The surface covered by the binder, an antibody Fv, lay on a DUF3892 domain-containing protein from Chloroflexota. It combined strands bearing charged and hydrophobic side chains with neighboring loops and the end of the chain. None of the binders was made or assayed, and all structures and outcomes were computed.

The target sequence was: MGTKKLDGLVEAVRYGPDGDIVAVRMYERRGPTYSDSKIISREELVKRLKKGQTIVAGERKMYLASTFQVRFPIRLAGEKGREKLVTTQETPPPHDQLDGVPVF

The starting design was: VH: EVQLQQSGPELEKPGASVKISCKASGYTFTDYAMNWVKQSNGKSLEWIGNILPLFDLTSYNQKFKGRATLTVDKSSSTAYMQLKSLTSEDSAVYYCARKAFGYSALDYWGQGTTLTVSS VL: DIQMTQSPASLSASVGETVTITCRASKNILNVLAWYQQKQGKSPQLLVYNANNLEEGVPSRFSGSGSGTQFSLKINSLQPEDFGSYYCQHIFKNRTTFGGGTKLEIK

This is the structural model for those sequences.
Amino acid sequence: MGTKKLDGLVEAVRYGPDGDIVAVRMYERRGPTYSDSKIISREELVKRLKKGQTIVAGERKMYLASTFQVRFPIRLAGEKGREKLVTTQETPPPHDQLDGVPVF
Amino acid sequence: EVQLQQSGPELEKPGASVKISCKASGYTFTDYAMNWVKQSNGKSLEWIGNILPLFDLTSYNQKFKGRATLTVDKSSSTAYMQLKSLTSEDSAVYYCARKAFGYSALDYWGQGTTLTVSS
Amino acid sequence: DIQMTQSPASLSASVGETVTITCRASKNILNVLAWYQQKQGKSPQLLVYNANNLEEGVPSRFSGSGSGTQFSLKINSLQPEDFGSYYCQHIFKNRTTFGGGTKLEIK
């Protein structure tokens, strides 16, 4: 919904031993098309979000041409310099927590 | 096509260590976390931990932390679980199981390795 | 931590009957729940992922349902090969938690 194009779609996430995200696997917009999924570090994901990119969690539909199912936005929450990556949470968790996103 | 082939049965004494292998084939080994699961004589399944070969990242069940060590050999697509300081309570069947990509489930399982620890 | 409470612990049923096994999560886990079947002497096999999606090759007489904290596995028209143990499972971040299991016995 809405008129903005998605800049990226995250299909899976990997957490590190401290409970924060190490990396995500996501599709990236390249002009009118999207890349194959690739691994993006936490640092890079945060940079893109701070630049105002629209990045969501979702999945690519198999056997349906060029279809993504968008489930949740990916957001930064919490105090500046201590932001956490979240999906639906209103209150920032103590560590990154992308509820509803499968791990890889 | 995807197969996880585990090493054979082990018989050990208390206090010893054991290392069980799980050779993977039919997929890109480094892209999928490998999980290890214990099953004691028809009891519930207990998760031991997992390793993501791409980053050599491990996560452990606190119950097994310090006794279990998960490693991989990327060149042979083989995962290993070492368990130290064995007791009779470690007698069980141990499974390796692959975490599905894009789904929160373990989609392929090894055949299991029986460990018997007896004094 | 999230606990998975599975019921019943055991169940006796006849071929041709319909049975339902339930799994309750201690916290809202959305649809992040899987079901496994383990036949005697075999490794577990994935039946259902994301609460209601059948794994490829699983007969359509199996179905999963639920979200949040309450989940069910339904087996219609039981066949002889359906007897065994069933487990629910949840993954939170990198950690996996299994339910206690349900042993489904003939008769």

Numbering runs sequentially along each chain, without an antibody numbering scheme. Binder residues are marked heavy or light, and all others belong to the target. At the outset, the heavy chain met the strand residues Glu11, Arg14, Val22, Ala23, Arg25 and Ile39, along with the terminal Val103 and Phe104. The light chain lay against Arg14, Tyr15 and the loops around Gly19 and Gln97. Each variant was built on the best design so far, the current lead, and compared with it.

The first variant changed heavy phenylalanine 101 to leucine in CDR-H3, where the ring had rested against Glu11 and Arg25. It ranked better and became the current lead. Leucine kept only the contact with Arg25, so the gain may have come from withdrawing a nonpolar ring from the carboxylate of Glu11.

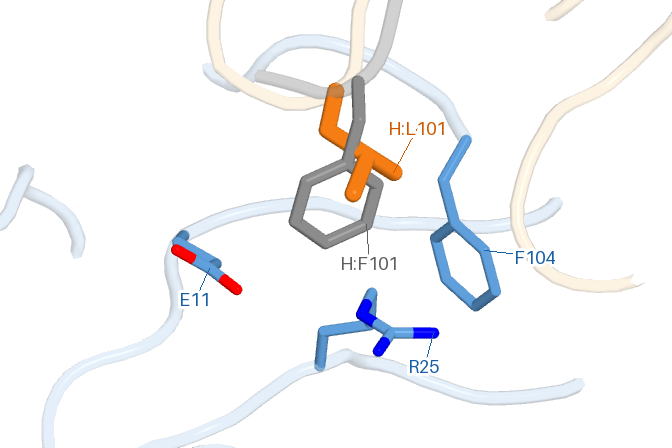
Heavy phenylalanine 101 to leucine near Glu11, Arg25 and Phe104, with the old side chain in gray, the new one in orange and target residues in blue. Here and below, any dashes link polar atoms that lie close in one sampled model; only those that persist from model to model count as bonds in the text.

The next variant paired heavy leucine 52 to phenylalanine with light phenylalanine 92 to tyrosine. The CDR-H2 leucine had lain against Arg14 and Phe104, and the CDR-L3 ring against Gln97. The pair was predicted to bind more weakly and was dropped. Heavy Phe52 additionally reached Ile39, and heavy Asp31 gained a backbone hydrogen bond with Arg25, but light Tyr92 only grazed Gln97. Heavy Leu54 also left Ile39 and heavy Phe55 left Val22, suggesting that the added ring crowded CDR-H2 as it then stood.

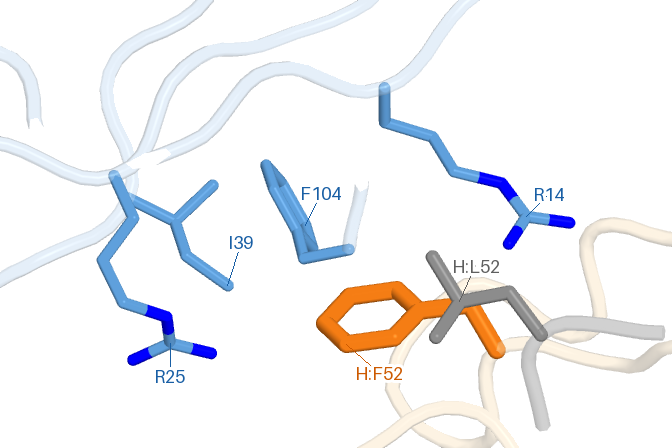
Heavy leucine 52 to phenylalanine among Arg14, Arg25, Ile39 and Phe104.

Heavy aspartate 31 to serine was then combined with heavy threonine 58 to tryptophan. In CDR-H1 the aspartate had formed a salt bridge with Arg25, while the threonine had only brushed Arg14. This was a poorer predicted binder, and the current lead stood. Serine made no lasting contact, and tryptophan came no closer to Arg14. Losing the charge pair was a plausible cost, though it could not be separated from the added bulk.

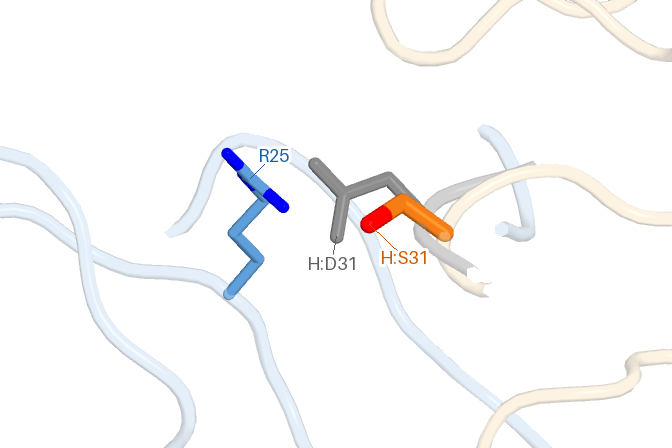
Heavy aspartate 31 to serine beside Arg25.

Another variant changed heavy alanine 33 to tryptophan and heavy serine 59 to aspartate. Both had been marginally in touch with Arg14, and the alanine also with Phe104. The variant ranked far worse and was discarded. The complex could not be modelled with confidence, leaving no contacts to interpret. An indole may have been too large for the alanine's space, although the new charge could also have contributed.

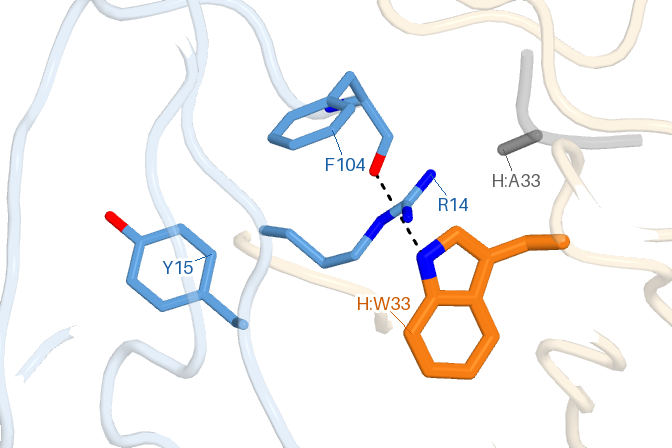
Heavy alanine 33 to tryptophan near Arg14, Tyr15 and Phe104.

Heavy aspartate 31 to glutamate lengthened the side chain that paired with Arg25. Predicted binding was essentially unchanged, so aspartate stayed. Glutamate made the same salt bridge, which suggested that the flexible arginine could meet an acid of either length.

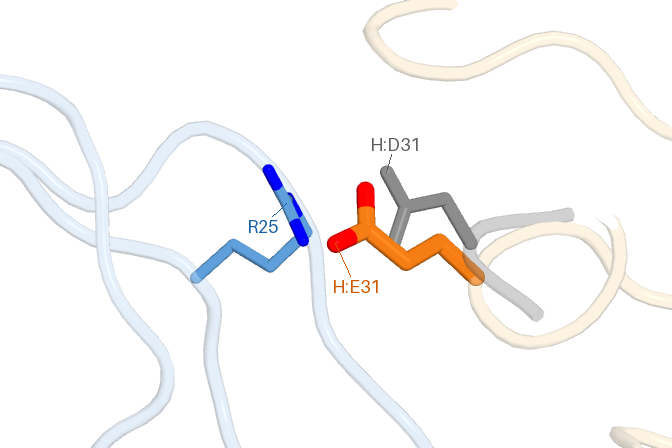
Heavy aspartate 31 to glutamate beside Arg25.

In CDR-L3, light asparagine 94 to tryptophan replaced a residue that had nestled against Arg14 and Tyr15 and hydrogen-bonded to the Tyr15 backbone. The swap was computed to be strongly unfavorable and was rejected. No reliable placement of the binder emerged. A compact amide suits a site close to the target's main chain, and the indole probably could not fit there.

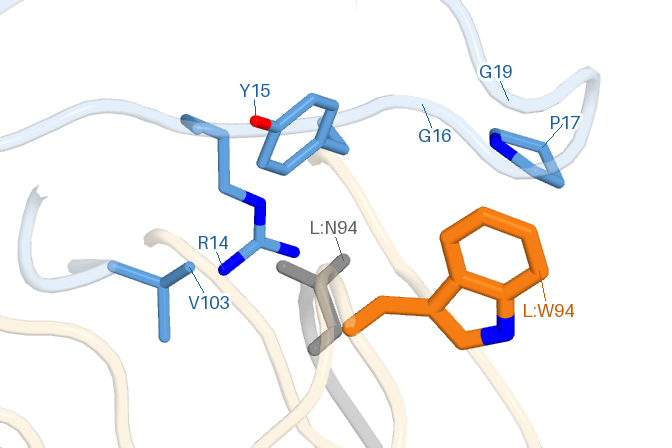
Light asparagine 94 to tryptophan near Arg14, Tyr15, Gly16, Pro17, Gly19 and Val103.

Within CDR-H2, heavy phenylalanine 55 to leucine was made together with heavy leucine 57 to aspartate. The ring had covered Val22, Ala23 and Ile39, while the leucine had touched Arg14 and Val22 and made a backbone hydrogen bond with Arg14. The variant was predicted to bind more tightly and took over as the current lead. Heavy Asp57 kept that bond and added a salt bridge to Arg14, whereas heavy Leu55 merely skimmed the hydrophobic patch. Elsewhere, heavy Lys99 reached Phe104 and light Ile91 reached Val103, while light Asn94 lost its bond to Tyr15. Charge pairing was an attractive explanation, but neither swap was examined alone.

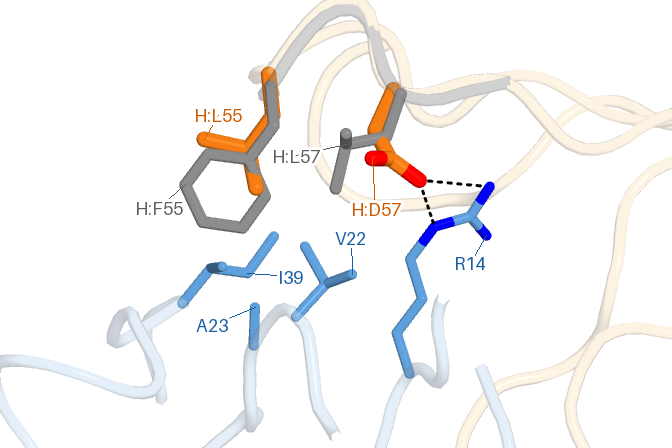
Heavy leucine 57 to aspartate and heavy phenylalanine 55 to leucine near Arg14, Val22, Ala23 and Ile39, with the old binder laid onto the new pose.

Heavy isoleucine 51 to glutamine came next, with heavy leucine 55 to tryptophan. The isoleucine had scarcely touched Arg14, and the leucine had sat loosely over Val22, Ala23 and Ile39. The combination ranked worse and was set aside. Tryptophan spread across Ala23, Ile39, Ile40 and Ser41, and glutamine remained marginal to Arg14. These contacts did not explain the decline; a polar residue at heavy position 51, which usually faces into the antibody, may have unsettled the loop.

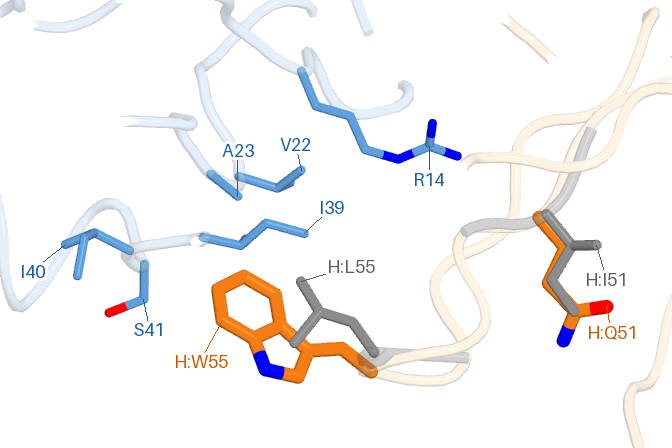
Heavy leucine 55 to tryptophan and heavy isoleucine 51 to glutamine near Arg14, Val22, Ala23, Ile39, Ile40 and Ser41.

Heavy alanine 33 to serine added a hydroxyl to a residue at the fringe of Arg14 and Phe104. The ranking hardly moved, and the swap was not retained. Serine touched both just as faintly, so the hydroxyl seemed to fit without finding a partner.

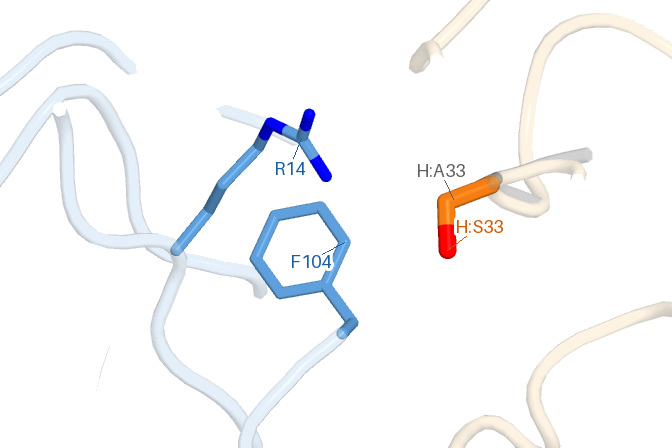
Heavy alanine 33 to serine near Arg14 and Phe104.

Heavy leucine 52 to phenylalanine was revisited, now alongside heavy leucine 101 to tyrosine. The former leucine had contacted Arg14 and Phe104, and the latter Arg25. Together the swaps were predicted to improve binding, and both entered the current lead. Heavy Phe52 extended to Ile39, which heavy Leu55 now also met. Heavy Tyr101 lay against Glu11 and Arg25 and hydrogen-bonded to Glu11 and Ser37, plausibly giving this polar patch the partner that phenylalanine had lacked. Heavy Asp31 lost its salt bridge, evidently a tolerable loss. The smaller residue now at heavy position 55 may have made room for heavy Phe52.

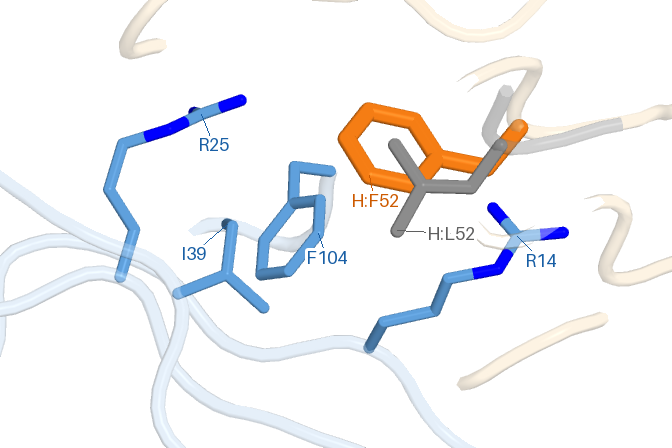
Heavy leucine 52 to phenylalanine among Arg14, Arg25, Ile39 and Phe104.

A CDR-H3 variant joined heavy lysine 99 to tyrosine with heavy tyrosine 101 to histidine. The lysine had lain on Val103 and bonded to its backbone, and the tyrosine had engaged Glu11, Arg25 and Ser37. It was a much poorer predicted binder and went no further. Heavy Tyr99 touched Phe104 instead of Val103, and heavy His101 contacted and hydrogen-bonded to Arg25 alone. Heavy Leu55 also slipped from Ile39, and light Asn94 from Tyr15. Giving up Val103, Glu11 and Ser37 together probably outweighed the new interactions.

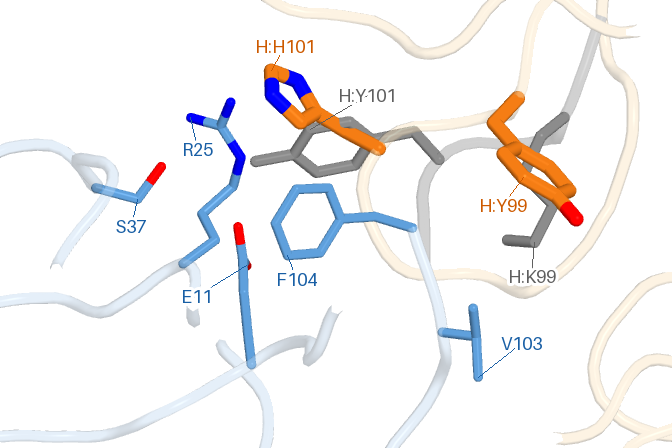
Heavy tyrosine 101 to histidine and heavy lysine 99 to tyrosine near Glu11, Arg25, Ser37, Val103 and Phe104.

On the light chain, leucine 30 to isoleucine was coupled with isoleucine 91 to leucine. The CDR-L1 leucine had just grazed Gly100, and the CDR-L3 isoleucine had rested on Val103. These swaps were predicted to impair binding severely, and neither was kept. Light Ile30 had no stable contact, light Leu91 still met Val103, and light Asn94 regained its bond to Tyr15, but heavy Lys99 no longer lay against Val103. Altered branching may have disturbed the fit around that valine, although such modest changes did not fully explain the size of the effect.

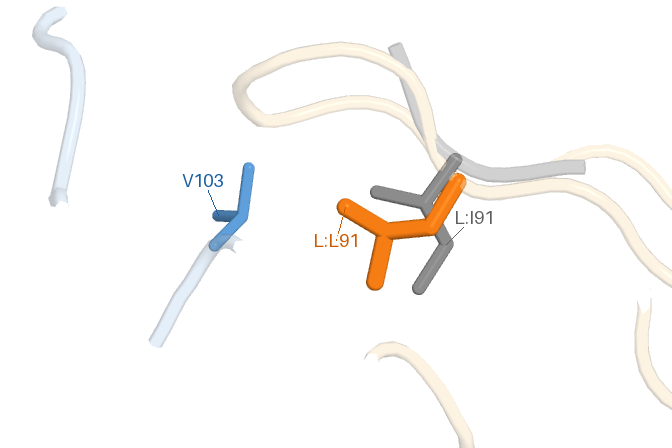
Light isoleucine 91 to leucine beside Val103.

Heavy phenylalanine 52 to glutamine was tried with light asparagine 94 to phenylalanine. The ring had spanned Arg14, Ile39 and Phe104, while the asparagine had touched Tyr15 and bonded to the Gly16 backbone. This variant ranked far below the current lead, which remained in place. Its binding arrangement was too uncertain to read. Either swap could have been responsible, though an aromatic residue at light position 94 had given the same uncertainty before.

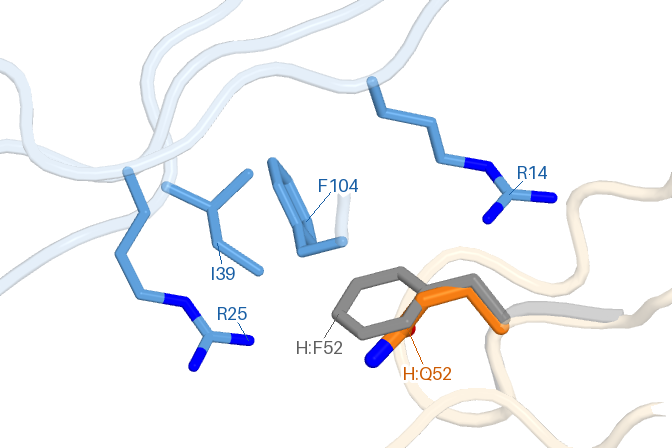
Heavy phenylalanine 52 to glutamine among Arg14, Arg25, Ile39 and Phe104.

Heavy alanine 33 to serine returned in the company of heavy lysine 99 to leucine. The alanine had been in faint contact with Arg14 and Phe104, and the lysine had held Val103 through packing and a backbone bond. The pair was computed to be favorable and became the current lead. Heavy Leu99 lay against both Val103 and Phe104, and heavy Ser33 now hydrogen-bonded to Arg14 and the Phe104 backbone, though heavy Leu55 left Ile39. Leucine probably suited the hydrophobic terminus better than a charged residue. Because serine alone had been neutral in an earlier background, any benefit from it seemed to depend on its neighbors.

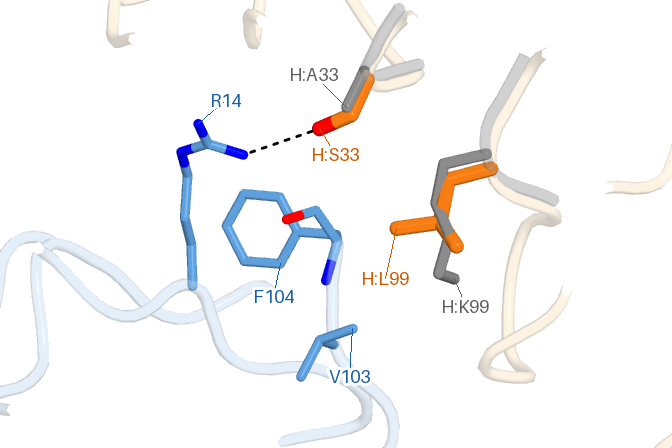
Heavy lysine 99 to leucine and heavy alanine 33 to serine near Arg14, Val103 and Phe104.

Heavy phenylalanine 52 to leucine, made alone, removed the ring lying among Arg14, Ile39 and Phe104. The reversion was predicted to bind more weakly, so phenylalanine stayed. Leucine kept Arg14 and Phe104 but fell short of Ile39, and heavy Ser33 lost its hydrogen bonds. In this background, the larger side chain apparently filled the site more completely.

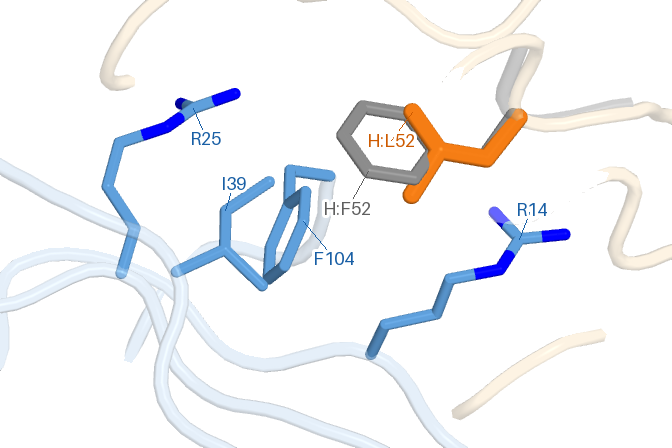
Heavy phenylalanine 52 to leucine among Arg14, Arg25, Ile39 and Phe104.

Light phenylalanine 92 to tyrosine was likewise made alone, at a ring by then only lightly touching Gln97. It ranked about level with the current lead and was not adopted. Tyrosine hydrogen-bonded to Gln97, but light Lys93 lost its contact with that residue, and the changes may have cancelled.

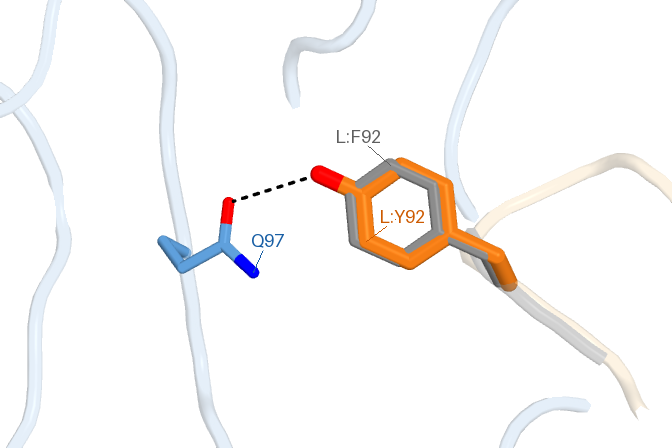
Light phenylalanine 92 to tyrosine beside Gln97.

Heavy aspartate 31 to glutamate was then paired with heavy aspartate 56 to glycine. The former had made a backbone hydrogen bond with Arg25, and the latter had no persistent target contact. Predicted binding stayed much the same, as did the current lead. Glutamate preserved the backbone bond, and glycine remained clear of the target. The hydrogen bonds from heavy Ser33 disappeared without evident cost, suggesting that they contributed little.

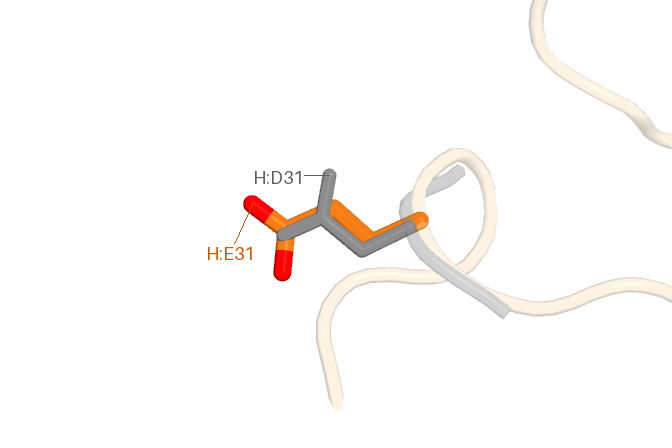
Heavy aspartate 31 to glutamate, with no target residue close enough to be drawn.

A further variant combined heavy phenylalanine 52 to leucine with light leucine 30 to lysine. The ring had contacted Arg14, Ile39 and Phe104, and the light-chain leucine had lain against Asp99. The result ranked worse and was not carried forward. Light Lys30 formed a salt bridge with Asp99, but heavy Leu52 again missed Ile39 and heavy Ser33 again lost its bonds. The new charge pair apparently did not compensate for removing the ring.

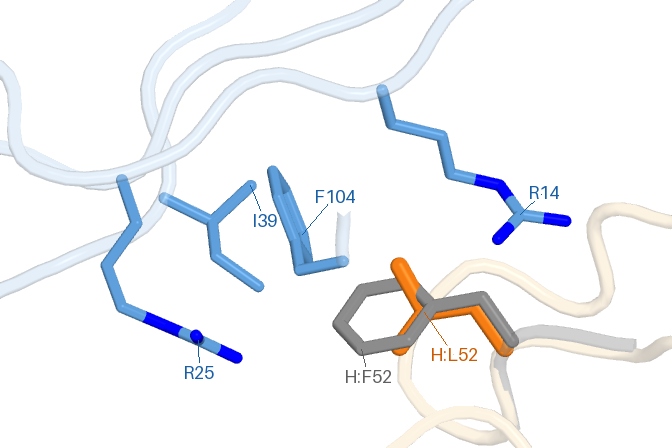
Heavy phenylalanine 52 to leucine among Arg14, Arg25, Ile39 and Phe104.

The best design overall carried heavy Ser33, Phe52, Leu55, Asp57, Leu99 and Tyr101, with the light chain unchanged. It ranked far better than the starting design, and its interface was predicted with confidence.

Its sequence was: VH: EVQLQQSGPELEKPGASVKISCKASGYTFTDYSMNWVKQSNGKSLEWIGNIFPLLDDTSYNQKFKGRATLTVDKSSSTAYMQLKSLTSEDSAVYYCARLAYGYSALDYWGQGTTLTVSS VL: DIQMTQSPASLSASVGETVTITCRASKNILNVLAWYQQKQGKSPQLLVYNANNLEEGVPSRFSGSGSGTQFSLKINSLQPEDFGSYYCQHIFKNRTTFGGGTKLEIK

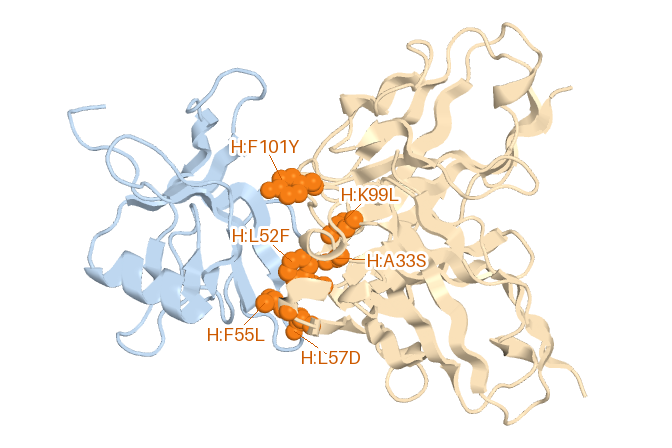
The whole final complex, with the target in pale blue, the binder in pale orange and side chains that differ from the start as orange spheres.

The predictions favored a binder that surrounded Arg14 and the target's terminus with complementary side chains. Arg14 was met by an acid at heavy position 57, a hydrogen bond from heavy Asn50 and, in the later designs, an aromatic ring at heavy position 52 that also reached Ile39 and Phe104. Heavy Leu54 covered Ile39, while aliphatic residues at heavy position 99 and light position 91 enclosed Val103, whose backbone bonded to heavy Ser104. The patch of Glu11, Arg25 and Ser37 appeared to suit a hydroxyl-bearing ring at heavy position 101. Light Lys93 and a compact, polar light Asn94 held the backbone around Gly16, Gly19 and Asp96. Several of these preferences rested on paired swaps and remained inferences.

The predictions argued against aromatic bulk at light position 94 and against shrinking heavy Phe52 once its neighbors had changed. Less certainly, they also disfavored large rings at heavy positions 33 and 99, and altered branching at light positions 30 and 91. Extra contacts at the margins, whether to Gln97, Asp99 or the region beyond Ile39, did not yield a better predicted binder in any variant that added them.